A nanobody against a putative epoxide hydrolase

The starting design is a nanobody (VHH) of 117 residues, set against mainly helical parts of a putative epoxide hydrolase from Erythrobacteraceae.

Target sequence: MRKPEDVVDAMIAACNARDIESALACFDEDVFYHNVPLEPVTGHAGVRAVLEPFLGAAQEVDWVVHKSVSNGVDCVMNERTDRFLMPKGWAEMPVMGVFEVKDGKISAWRDYFDLAAAKPLLEG

Starting nanobody: EVQLVESGGGLVQTGGSLRLSCTASGSNSNLSIMGWYRQVPGTQYELVAGIITVIFLLYEDSVKGRFTISRDNAKNTLYLQMNSLKPEDTGMYYCAGRRSGSIEQSWGQGTQVTVSS

The two are predicted to dock like this:
Amino acid sequence: MRKPEDVVDAMIAACNARDIESALACFDEDVFYHNVPLEPVTGHAGVRAVLEPFLGAAQEVDWVVHKSVSNGVDCVMNERTDRFLMPKGWAEMPVMGVFEVKDGKISAWRDYFDLAAAKPLLEG
Amino acid sequence: EVQLVESGGGLVQTGGSLRLSCTASGSNSNLSIMGWYRQVPGTQYELVAGIITVIFLLYEDSVKGRFTISRDNAKNTLYLQMNSLKPEDTGMYYCAGRRSGSIEQSWGQGTQVTVSS
């Protein structure tokens, strides 16, 4: 049985590779995905609709995990800086993430962040 | 090659409303990241409102609660509903966007918005 933190780490690695299919493979079919300042989405189609354009906004993606904790069963929390290489340089979004893991798949993902930090993704 | 065409600008009194439209056409017109920008003469462009995903909407602080960005994918059209307009909103408004995975941004020619006292 894969540890919950390993599942989350694999998802982040897929995002850093901008590999949406590998990222989607880490999620349960009915996953709940909530960028907390925004409306939540569900399922692989919902995750793709949010995540794929978000990863595609940048030339490179480098999500850096600073701290990660887990209960060893079904919950992971991490502190990250999600970095996006834009033409004018790296844009950085500090994020706190909470993940629920069930049967080796992420079943819920909530990210807490300041929405204003995403503005450079629209400005180049 | 994508072409972006803005419309809906004009002269309006303080407190009035305008709705800007931006229609994308041509090859590669499937733009996923789009926004409205404005320029007051002698200044740099500033972001007014943008869409990264259908639910990931951003607004400049001075327009929050007054402007609403939206998108009609079937018509390949981006909208900006501007309510409670102020003289400070006067400027040339541009639509711009890019494809997912691309850093090349396509720009429209702009539409003038003038808000009188």

Numbering is sequential along each chain, with no antibody scheme. The binder's CDR2 lays Ile52, Phe56 and Leu58 on a hydrophobic target surface that includes Phe54, Leu115 and Leu122, while CDR3 and the framework form hydrogen bonds to target backbone. All structures and outcomes here are computed predictions, not measurements. Each mutant is made from, and compared with, the best design so far, called the reference.

I55N/I103L/E104P/Q105N is predicted to bind more strongly than the starting design. In CDR3, Leu103 keeps its predecessor's packing on target Gln59 and Pro87 and adds Ala58 and Gly124. Asn105 hydrogen-bonds to the backbone of target Leu122, which glutamine only grazed. Pro104 makes little contact, and Asn55 gives up packing on target Val50. The gain may come from a closer CDR3 fit, and all four substitutions are carried forward.

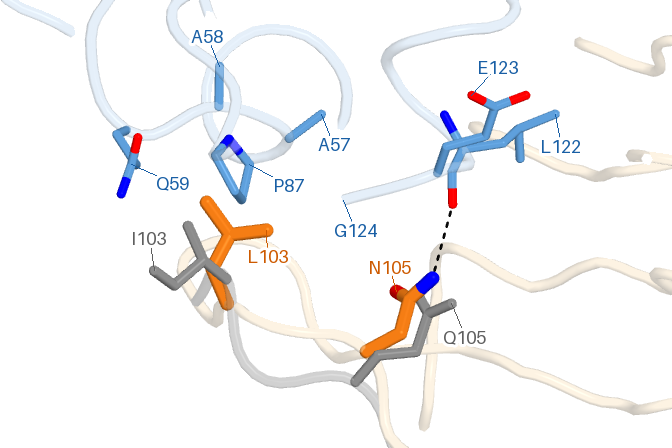
I103L and Q105N near target Ala58, Gln59, Pro87, Leu122 and Gly124, with old side chains gray, new ones orange and target residues blue. Here and below, any dashes link polar atoms that lie close in one sampled model; a bond that most other predictions lack is treated as absent in the text.

After T53G/V54P/S100R, predicted binding improves. Gly53 relinquishes threonine's packing on target Val50 and Pro53, but Pro54 settles on target Ala49 and Val50, where valine had no steady contact. Arg100, much longer than serine, forms a salt bridge with target Glu52. Either new interaction could contribute, and this mutant becomes the reference.

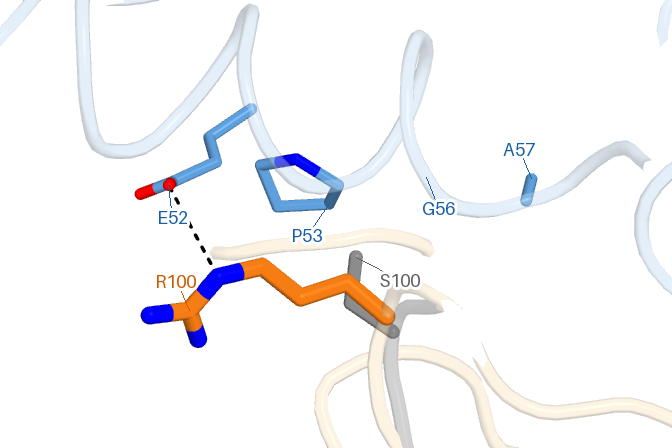
S100R with target Glu52, Pro53, Gly56 and Ala57.

Modelled affinity after S32D is improved. In CDR1, aspartate merely brushes target Pro53, against which serine packed. The binder's Arg100 picks up that proline, while its Leu58 loses target Ala118. These shifts do not clearly explain the gain. Asp32 is kept.

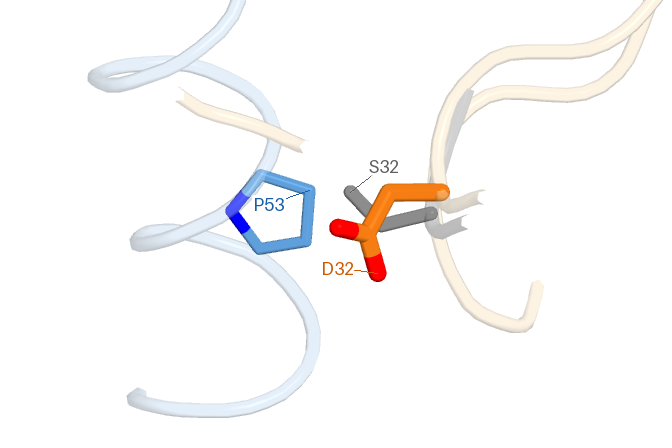
S32D beside target Pro53.

With P54R/L57I/G101S/S102T, expected binding deteriorates. Arg54 loses proline's packing on target Ala49 and Val50, and a hydrogen bond that the reference makes from Asn55 to the backbone of target Glu39 disappears. Ser101 preserves the backbone bond to target Gly56, and positions 57 and 102 remain peripheral. A looser CDR2 is a plausible cause. The reference stands.

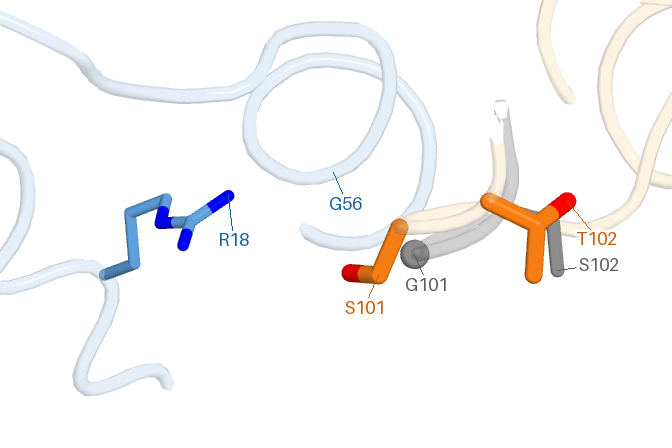
G101S and S102T with target Arg18 and Gly56.

The I51R/G101A/S102V mutant loses predicted affinity and is set aside. Arg51 stays marginal, while Ala101 packs on target Ala57 and Ala58, and Val102 on target Gln59. However, the backbone bond from position 101 to target Gly56 is gone, as is that from the binder's Arg98 to target Ala57. The added packing apparently fails to repay the lost hydrogen bonds.

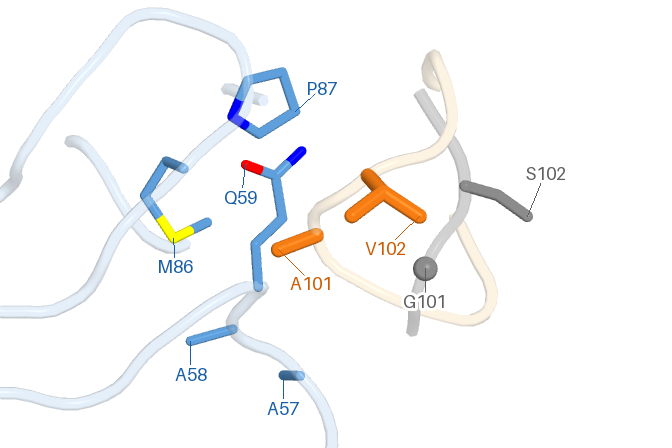
G101A and S102V near target Ala57, Ala58, Gln59 and Pro87, with the old binder laid onto the new pose.

D32I/R98H/S102K is computed to bind far more weakly than the reference and is dropped. Ile32 gains packing on target Pro53, Gly56 and Ala57, and Lys102 makes only a glancing contact. His98 has no steady partner, whereas arginine bonded to the backbone of target Ala57 and Leu121. Histidine is probably too short to reach them, though it is not tested alone.

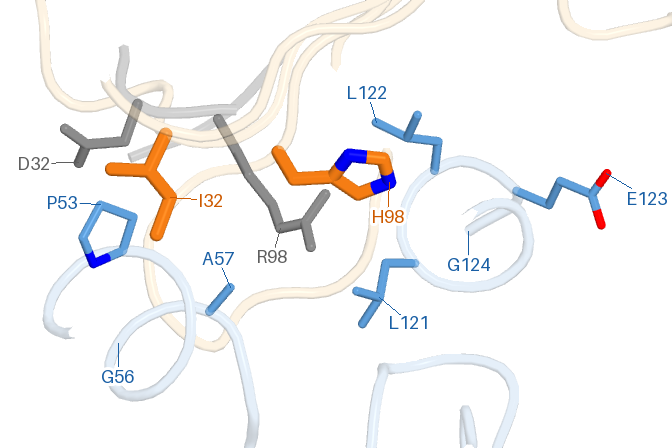
R98H and D32I with target Pro53, Gly56, Ala57 and Leu121.

After F56L/P104S, predicted binding deteriorates sharply, and the reference is unchanged. Leu56 covers the same target residues as phenylalanine: Leu38, Phe54, Leu115 and Ala118. Ser104 makes no steady contact, and its neighbours Leu103 and Asn105 lose their holds on target Gly124 and Leu122, respectively. Proline's ring may have been bracing this stretch of CDR3.

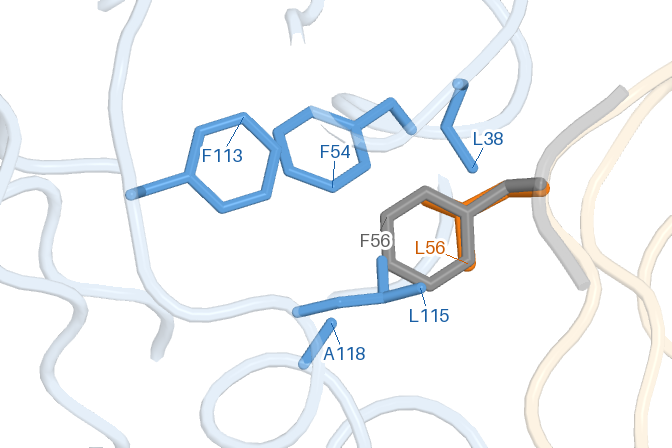
F56L among target Leu38, Phe54, Phe113, Leu115 and Ala118.

Modelled affinity after I52Y/F56L/P104I/N105I is greatly reduced, and the mutant is discarded. No reliable pose emerges, so its contacts are unknown. Tyrosine may crowd the place where Ile52 met target Pro53, Leu121 and Leu122, and the side chain of Ile105 cannot hydrogen-bond as asparagine's can.

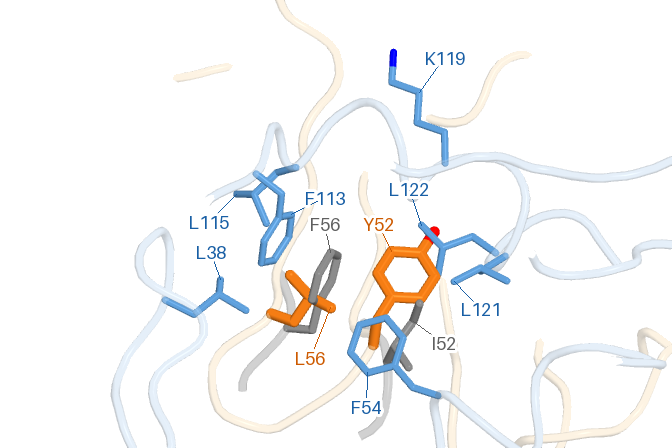
I52Y and F56L near target Leu38, Phe54, Leu121 and Leu122, with the mutant laid onto the earlier pose.

With P54W/L58F, expected binding stays about the same. Trp54 keeps target Ala49 and trades Val50 for Val41, while Phe58 keeps target Lys119 and Leu122 but loses Leu115. Both sites seem to have room for larger nonpolar groups, although opposing effects could cancel. Neither substitution is adopted.

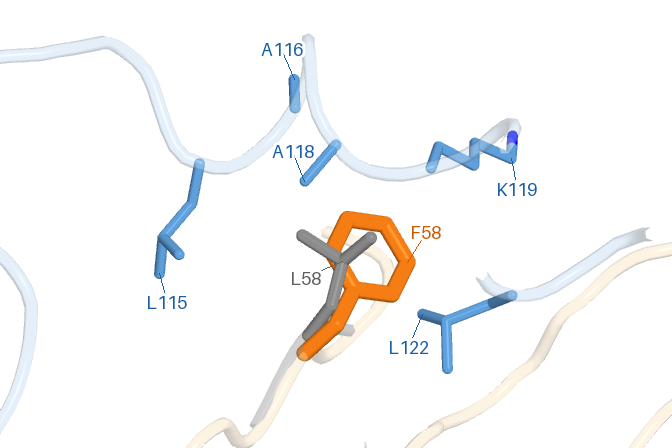
L58F with target Leu115, Ala118, Lys119 and Leu122.

The I33L/G53M/N55M/G101L mutant loses much of its predicted affinity and is not retained. It has no dependable pose. Two glycines close to the target acquire bulky side chains, which could obstruct the approach, including the backbone pairing with target Gly56. The binder's Ile33 and Asn55, both in contact before, change too, so the cause remains open.

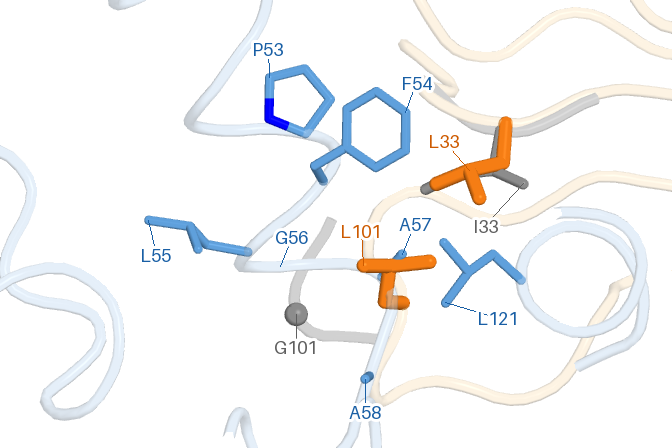
G101L and I33L near target Pro53, Gly56, Ala57 and Leu121, with the mutant laid onto the earlier pose.

R98N is predicted to bind far more weakly than the reference, so arginine stays. Asparagine loses the hydrogen bonds to the backbone of target Ala57 and Leu121, and the binder's Arg100 loses its salt bridge with target Glu52. This lone substitution isolates position 98. Arginine's long reach appears to tie separate target segments to CDR3, consistent with the earlier histidine result.

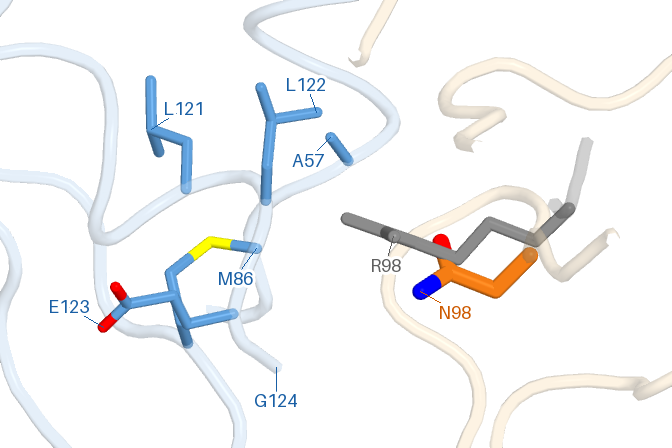
R98N with target Ala57, Met86, Leu121 and Leu122.

After I52L/F56L, computed binding improves, and the mutant becomes the reference. Leu52 keeps target Pro53 and Leu121 and exchanges Leu122 for Phe54, which Leu56 vacates while staying on target Leu38 and Leu115. The binder's Asn55 adds packing on target Leu38, and its Asn105 a bond to the backbone of target Glu123. The leucines seem to share the hydrophobic surface well. F56L also appeared in two much weaker mutants, so its effect probably depends on the accompanying changes.

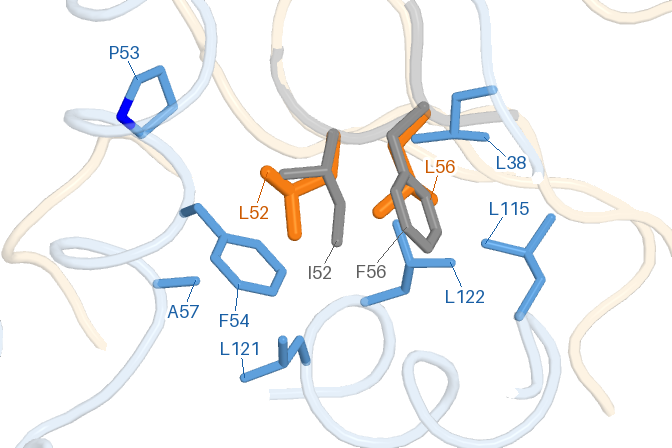
I52L and F56L with target Leu38, Pro53, Phe54, Leu115 and Leu121.

Modelled affinity after I33Y/N55R/L57P is greatly reduced, leaving the reference in place. Tyr33 gains hydrogen bonds to the backbone of target Pro53 and Ala57 but leaves Leu122. Arg55 loses asparagine's contacts with target Leu38 and Glu39, and Pro57 touches nothing steadily. The binder's Leu52 and Pro54 also shed contacts, suggesting that CDR2 is unsettled.

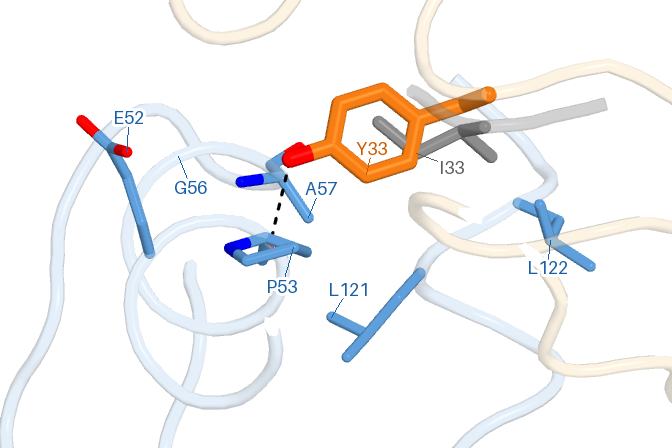
I33Y with target Pro53, Gly56, Ala57 and Leu122.

With G50A/P54V/N55R/L56F, expected binding deteriorates steeply, and none of the substitutions is kept. The pose is too uncertain to read. The mutant removes the binder's Pro54 and Asn55, which engaged target Ala49, Val50, Leu38 and Glu39, and its phenylalanine might now compete with Leu52 for space.

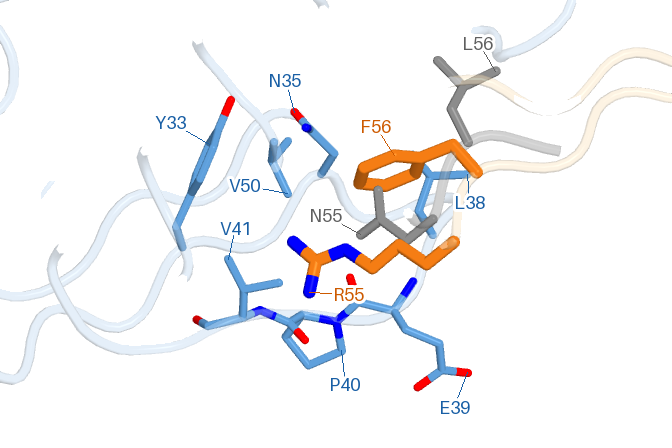
L56F and N55R near target Leu38, Glu39, Val41 and Val50, with the mutant laid onto the earlier pose.

The I33S/L56M mutant suffers a large loss of predicted affinity and is rejected. Met56 extends leucine's contacts to target Phe54 and Ala118, but Ser33 abandons isoleucine's packing on target Ala57 and only skims Leu122. CDR3 also loses contacts with target Glu123 and Gly124. The missing hydrophobic bulk at position 33 is a plausible, unproven cause.

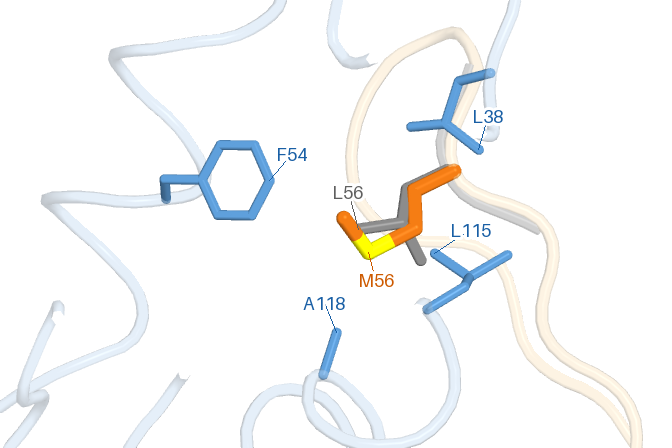
L56M with target Leu38, Phe54, Leu115 and Ala118.

The best design overall carries S32D/I52L/T53G/V54P/I55N/F56L/S100R/I103L/E104P/Q105N. It is predicted to bind far better than the start, with a confidently modelled interface.

Final nanobody: EVQLVESGGGLVQTGGSLRLSCTASGSNSNLDIMGWYRQVPGTQYELVAGILGPNLLLYEDSVKGRFTISRDNAKNTLYLQMNSLKPEDTGMYYCAGRRRGSLPNSWGQGTQVTVSS

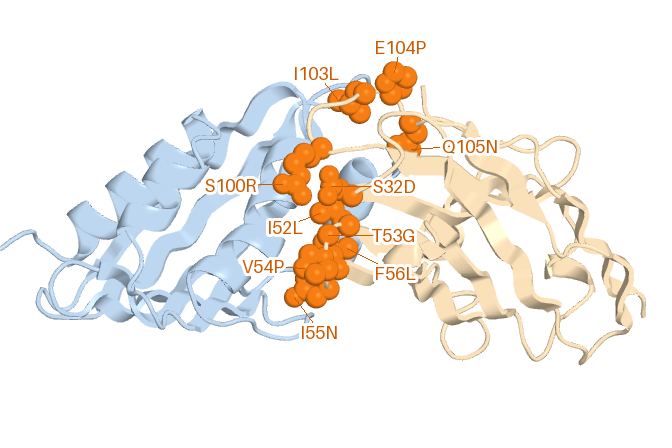
The final complex, with the target pale blue, the binder pale orange and side chains that differ from the start as orange spheres.

For this target, the predictions favor medium-sized aliphatic side chains over its hydrophobic surface: binder Leu52 and Leu56 together on target Leu38, Phe54, Leu115 and Leu121, and binder Ile33 between target Ala57 and Leu122. Binder positions 54 and 58 suit nonpolar groups and seem tolerant of size, while Leu103 covers target Gln59 and Pro87.

Around this packing, they favor polar groups that reach target backbone, most clearly the binder's Arg98, along with its Tyr37, Asn55 and Asn105. Binder Arg100 and Glu60 complement target Glu52 and Lys119, and Asp32 is preferred to serine for unclear reasons. The firmest warning is against shortening Arg98. Replacing the binder's Ile33, Asn55, Gly101 or Pro104 also accompanies weaker predicted binding, though always alongside other substitutions.